# Reading the interface between a minibinder and a globin

The surface this binder covers is a mostly helical face of a globin from Nitrospirota, where leucines and methionines lie among charged and polar side chains. The binder has 63 residues and three helices.

Target sequence: MSDVLKSFQRVRHQGLAEKFYEALLQADPRIKMMFKNTNFERQRELFVHGVLMLIEYANGKTLGEMAIKRLGELHSRRKMSVPPDLYPIWVNCLVETLAKLDPEFSPALDRQWRETLQKGLDVMTRMY

Starting binder: LDENKPFTPAQVEELVDMLIAAREKEDGPLTEESKENLKDILRFFIQDEEFKKLFVRLAKKNQ

Predicted structure:
Amino acid sequence: MSDVLKSFQRVRHQGLAEKFYEALLQADPRIKMMFKNTNFERQRELFVHGVLMLIEYANGKTLGEMAIKRLGELHSRRKMSVPPDLYPIWVNCLVETLAKLDPEFSPALDRQWRETLQKGLDVMTRMY
Amino acid sequence: LDENKPFTPAQVEELVDMLIAAREKEDGPLTEESKENLKDILRFFIQDEEFKKLFVRLAKKNQ
Repeated sequence: MSDVLKSFQRVRHQGLAEKFYEALLQADPRIKMMFKNTNFERQRELFVHGVLMLIEYANGKTLGEMAIKRLGELHSRRKMSVPPDLYPIWVNCLVETLAKLDPEFSPALDRQWRETLQKGLDVMTRMY
Repeated sequence: LDENKPFTPAQVEELVDMLIAAREKEDGPLTEESKENLKDILRFFIQDEEFKKLFVRLAKKNQ
């Protein structure tokens, strides 16, 4: 099990999604507006499963490739039109929240998380 | 399984089992905990018709 996956498993049931969305909704007015009418129970499930698929993608798994292709299409101009300049904001909110919750968080784990997430998010950016 | 038709709960579980088998072919045996976690993820995404279609194609490709 990768260090990133271990990190995620340590904190996913410790309020990670809740604290993440608290931070995300305050990070950029465009984001707050996009989530104005959101069911956050469902959105927190999407978040957990989306993070797992980014980890799967970074590990070269076939399921990760299929999922990231579909998530990229959904976030593209053809569907939800989520501007890719929001992805760095999303990453910062997640990593900062992990730093608050994961007792084993370190500068090395910060780098590993950012590298892991970026692989799939680059694909999604290119698919815009 | 016909990706163009609604699935019964039994058909959803059949697809999930096929996808777990495909993943075990790729990675080797999963622990029971990992298997149940992956099944929950798959059940969630299968509710989206386009994910379902992609997953049916993946499962067929790996048979």

Structures and outcomes here are computed rather than measured, with each replacement judged by how a structure prediction rates the interface. Every variant is made from the running best and compared with it. Residues belong to the binder unless marked as the target's.

## Helix 3 and the end of helix 1

Problem: What does F to L at position 51, in helix 3, do?

Solution: Predicted affinity is much higher, and this variant becomes the running best. Leucine keeps the ring's contacts with target A67 and R70 and trades target L71 for M66, while D48 now rests against target R70. A smaller hydrophobic side chain may fit this helical surface more easily.

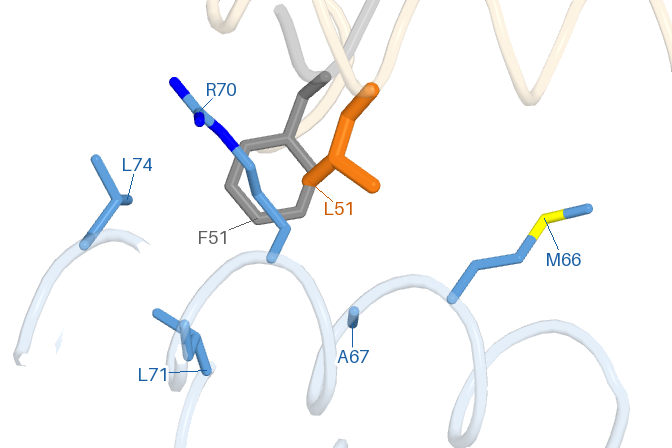
F to L at position 51, with the old side chain gray, the new one orange, and target M66, A67, R70, L71 and L74 blue. These views use one predicted model apiece and draw its polar contacts as dashes; the text goes by what most predictions agree on, which may be fewer bonds.

Problem: How does L to F at position 54, one turn along, fare?

Solution: It ranks lower, so L54 stays. Both side chains touch only target M66, and the contacts do not explain the loss.

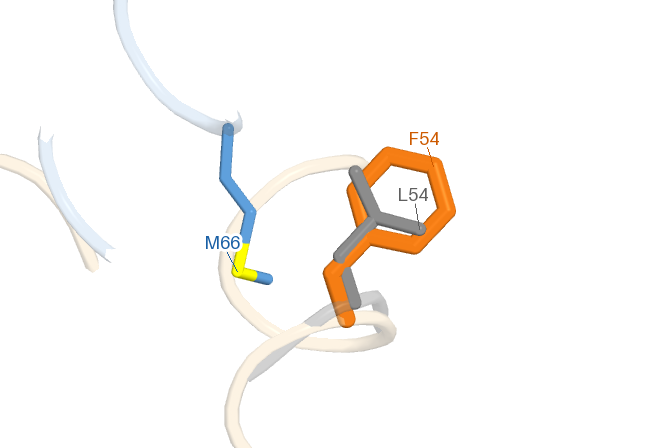
L to F at position 54, beside target M66.

Problem: What follows from R to K at position 23, in helix 1, with F to E at position 55, in helix 3?

Solution: The variant is predicted to bind far more weakly and is dropped. It has no reliable placement on the target. Previously, R23 formed a salt bridge with target E56, and F55 covered target L63 and M66. Lysine's shorter reach or a charge on that greasy patch could be responsible.

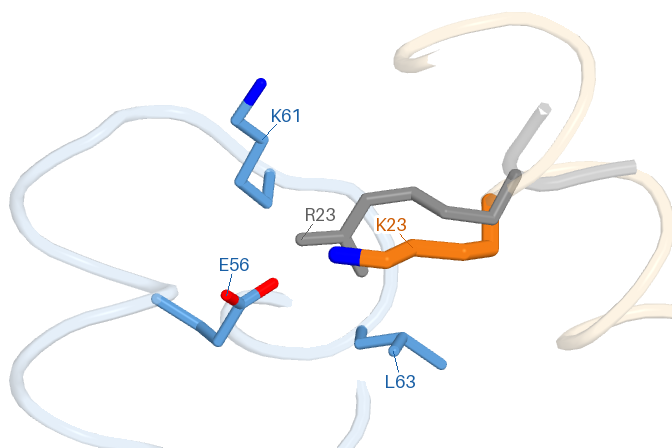
R to K at position 23, near target E56, K61 and L63.

Problem: What about D to E at loop position 48, with L to W at position 51?

Solution: This pair ranks far lower and is set aside. E48 loses aspartate's salt bridge to target R70 and finds no lasting partner. W51 touches target A67, R70 and L71, as phenylalanine did. Both the lost bridge and the added bulk are plausible causes.

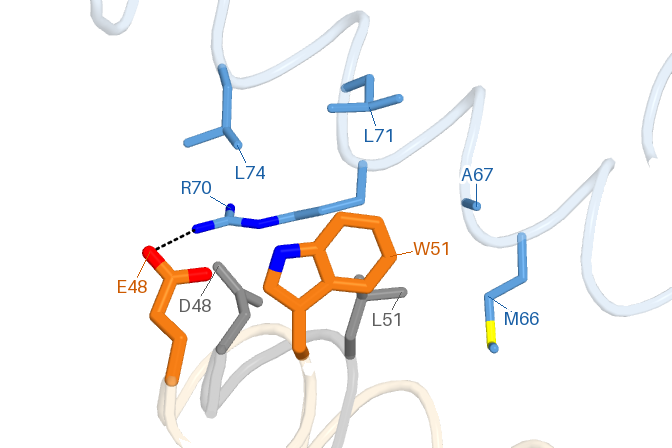
L to W at position 51 and D to E at position 48, with target M66, A67, R70 and L71.

Problem: What happens with R to I at position 23 alone?

Solution: Predicted affinity is far lower, and R23 stays. Arginine paired with target E56 and leaned on target K61, whereas this variant cannot be placed with confidence. Short, uncharged isoleucine cannot form that pair, suggesting that reach and charge matter here.

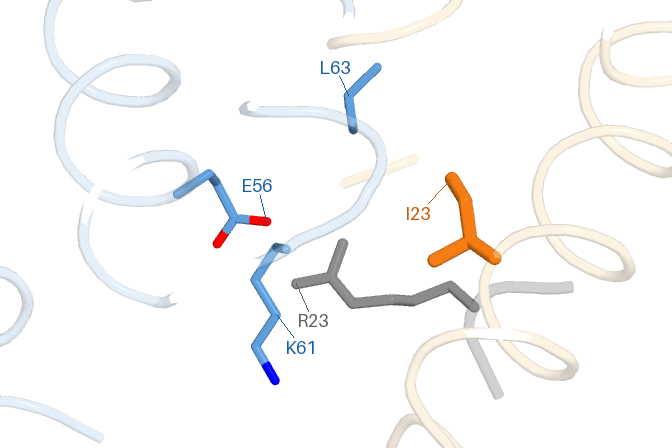
R to I at position 23, near target E56, K61 and L63.

## Helix 2 and the residues leading into it

Problem: How do D to S at loop position 27 and F to V at position 44, in helix 2, fare together?

Solution: The variant ranks higher and becomes the running best. A hydrogen bond from S27 replaces the salt bridge to target K61. V44 keeps target H49 but gives up target E45 and L46, while N37 gains a hydrogen bond to target R12. Neither replacement can be credited alone.

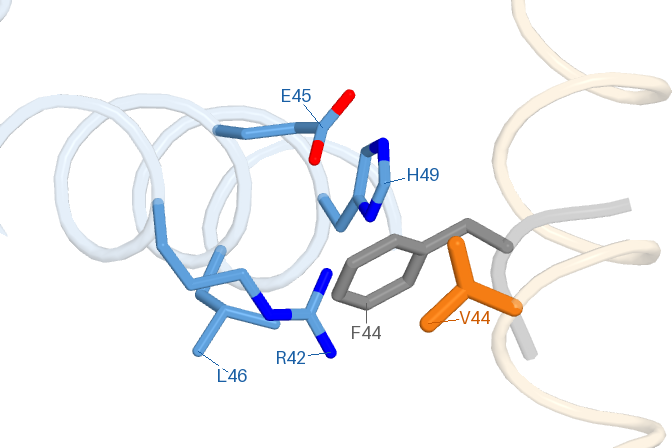
F to V at position 44, with target R42, E45, L46 and H49.

Problem: What comes of R to Y at position 23 and E to F at position 26, both in helix 1?

Solution: Predicted binding is far weaker, and neither is kept. The binder's position becomes uncertain. The rings remove both the charge that paired with target E56 and the carboxylate that hydrogen-bonded to target T62 and its backbone, probably costing helix 1 its polar anchoring.

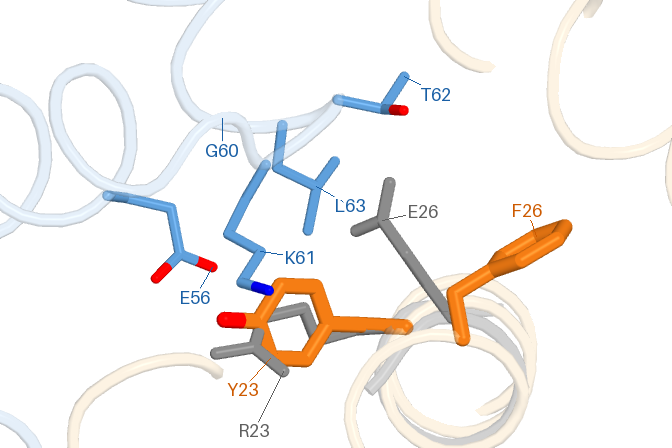
R to Y at position 23 and E to F at position 26, laid onto the earlier design's pose beside target E56, K61 and T62.

Problem: What if V to F at position 44 accompanies L to Q at position 54?

Solution: Predicted affinity is higher, and both carry forward. The restored ring reaches target L46 as well as H49, Q54 only grazes target M66, and F45 gains target L71. The benefit could come from the ring, the polar glutamine or both.

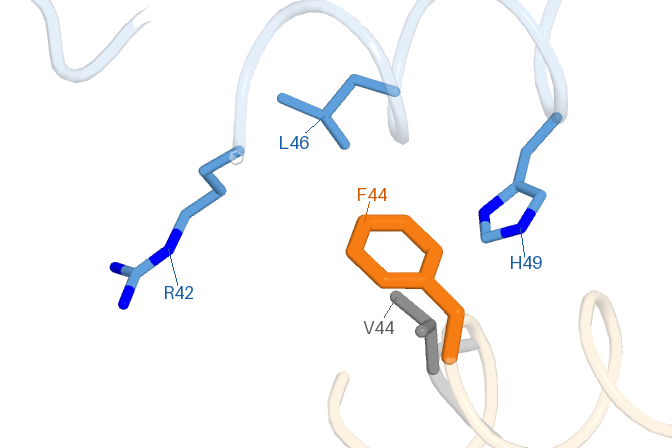
V to F at position 44, with target R42, L46 and H49.

Problem: How does L to D at position 19, in helix 1, combine with L to F at position 38, in helix 2?

Solution: The variant ranks far lower and is discarded. No dependable bound arrangement emerges. L38 lay against target L63, which L19 only brushed. A new charge or a larger ring might disturb the binder's own packing as well as the interface.

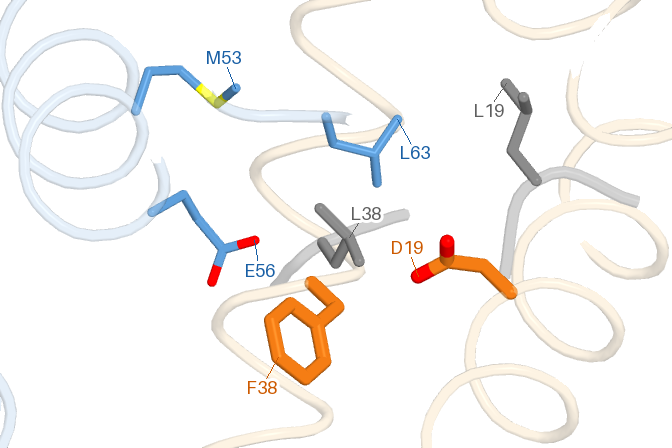
L to F at position 38 and L to D at position 19, near target M53, E56 and L63.

Problem: What do R to H at position 23 and E to F at position 33, in helix 2, do?

Solution: Predicted affinity is much lower, leaving the running best unchanged. H23 touches target K61 and L63 but lacks the bridge to target E56. Position 33 hardly meets target Q9 either way, so the lost arginine is the likelier cause.

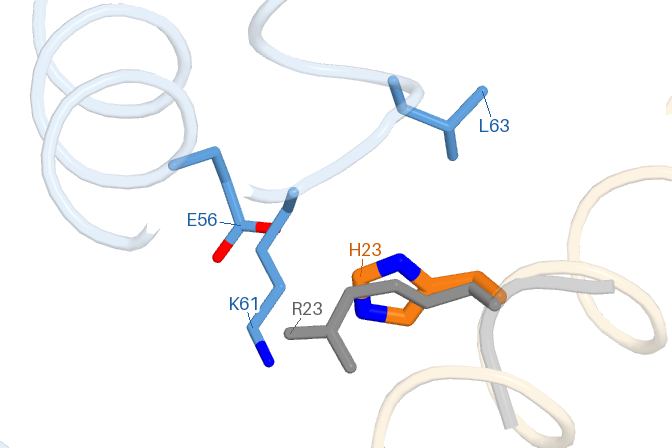
R to H at position 23, near target E56, K61 and L63.

## Across the helical face and its rim

Problem: Where does L to Y at position 58, late in helix 3, rank?

Solution: It ranks about level, so L58 stays. Tyrosine keeps target T62 and M66 and adds target L63, but L38 loses that same partner. The gains and losses may cancel.

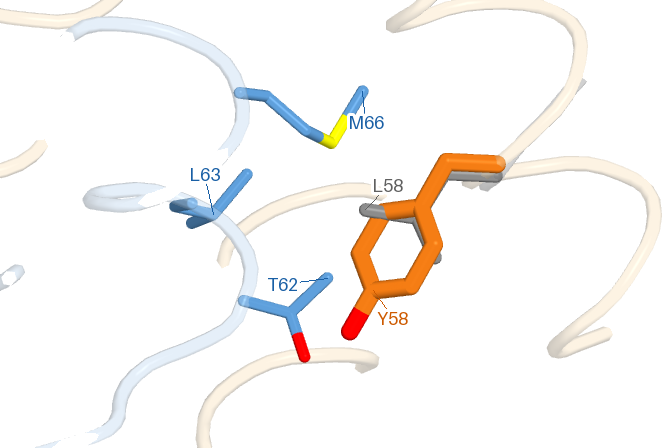
L to Y at position 58, with target T62, L63 and M66.

Problem: What is the effect of I to A at position 41, in the middle of helix 2?

Solution: The variant is predicted to bind more tightly and becomes the running best. Alanine retains target H49 but loses target L52 and M53. Meanwhile, E33 and S34 engage target Q9, and N37 settles against target R12. Less bulk may let the start of helix 2 sit closer.

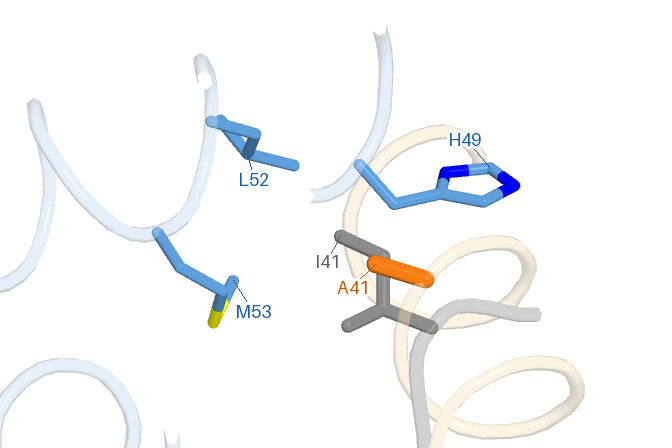
I to A at position 41, facing target H49, L52 and M53.

Problem: What about S to Q at position 34 and Q to E at position 47, at opposite ends of helix 2?

Solution: Predicted affinity is essentially unchanged, and neither is adopted. Q34 exchanges a hydrogen bond to target Q9 for contact with target M1 and L5. E47 turns a hydrogen bond with target R42 into a salt bridge, which may add little where water competes.

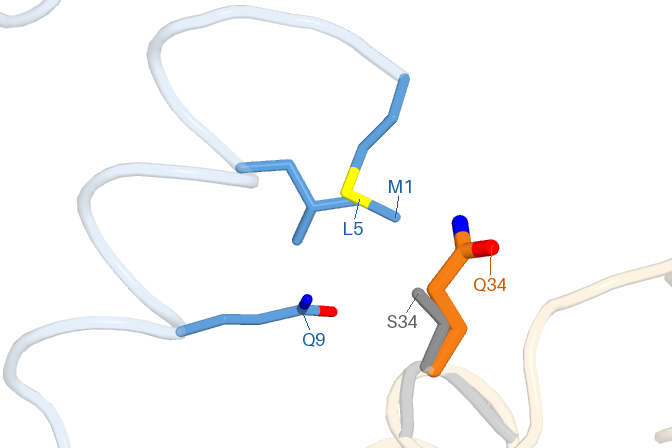
S to Q at position 34, with target M1, L5 and Q9.

Problem: How do E to Q at position 50 and Q to F at position 54, both in helix 3, fare?

Solution: They rank far lower and are dropped. Q50 still lies against target R70 but without a complementary charge, and F54 makes fuller contact with target M66. Since phenylalanine also ranked lower here on its own, both replacements may contribute.

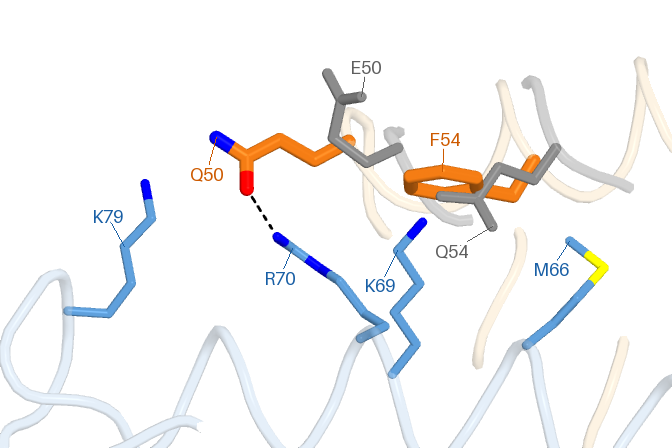
E to Q at position 50 and Q to F at position 54, with target M66, K69, R70 and K79.

Problem: What does S to H at loop position 27 do?

Solution: The ranking holds about steady, and S27 remains. Histidine rests on target K61, which serine by now only skims. E26, however, loses target K61 and its hydrogen bond to the backbone of target T62, possibly offsetting the gain.

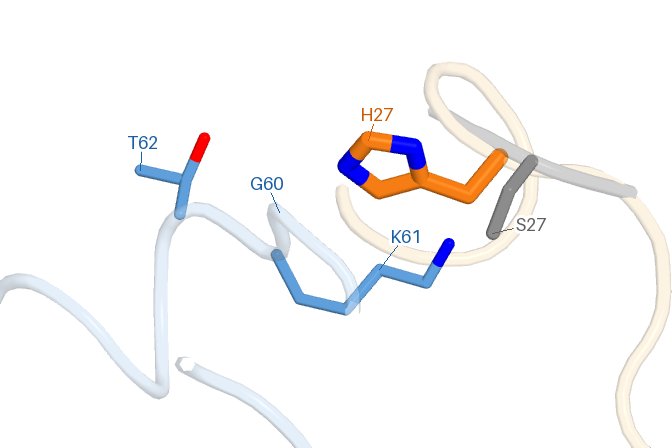
S to H at position 27, beside target G60, K61 and T62.

Problem: What follows from F to L at position 55, in helix 3?

Solution: Predicted affinity is much the same, so F55 stays. Leucine keeps target M66 but loses target L63, which R23 picks up. The ring itself appears dispensable.

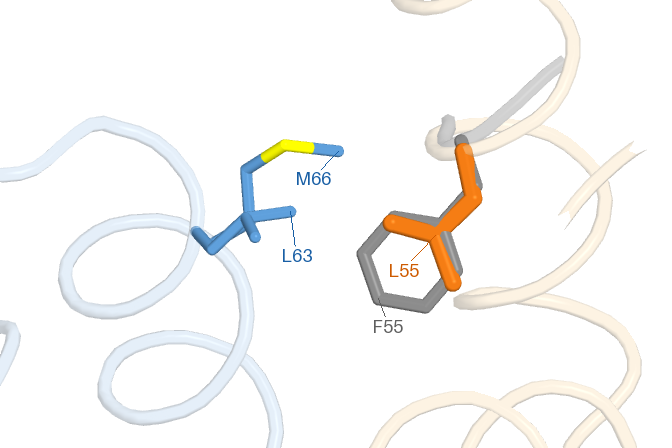
F to L at position 55, with target L63 and M66.

## The whole interface

The best design overall carries S27, A41, L51 and Q54, and ranks far higher than the start.

Its sequence: LDENKPFTPAQVEELVDMLIAAREKESGPLTEESKENLKDALRFFIQDEELKKQFVRLAKKNQ

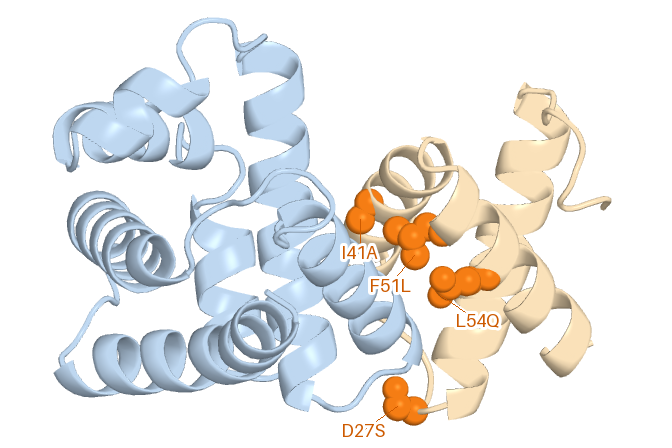
The final complex, with the target pale blue, the binder pale orange and side chains that differ from the start as orange spheres.

The predictions favor a hydrophobic center bordered by polar partners. Arginine at position 23 pairs with target E56, E26 hydrogen-bonds to target T62, and D48 pairs with target R70. Between them, F44 and F45 cover the area around target H49, while L38, L42, F55 and L58 cover the patch formed by target L63 and M66. Leucine at 55 and tyrosine at 58 are tolerated.

The predictions also favor modest size: alanine over isoleucine at 41, and leucine over an aromatic ring at 51. They argue against replacing R23 or putting phenylalanine at 54. Less certainly, because these replacements came in pairs, they discourage acidic residues at 19 and 55, rings at 26 and 38, a longer side chain at 48 and loss of the charge at 50.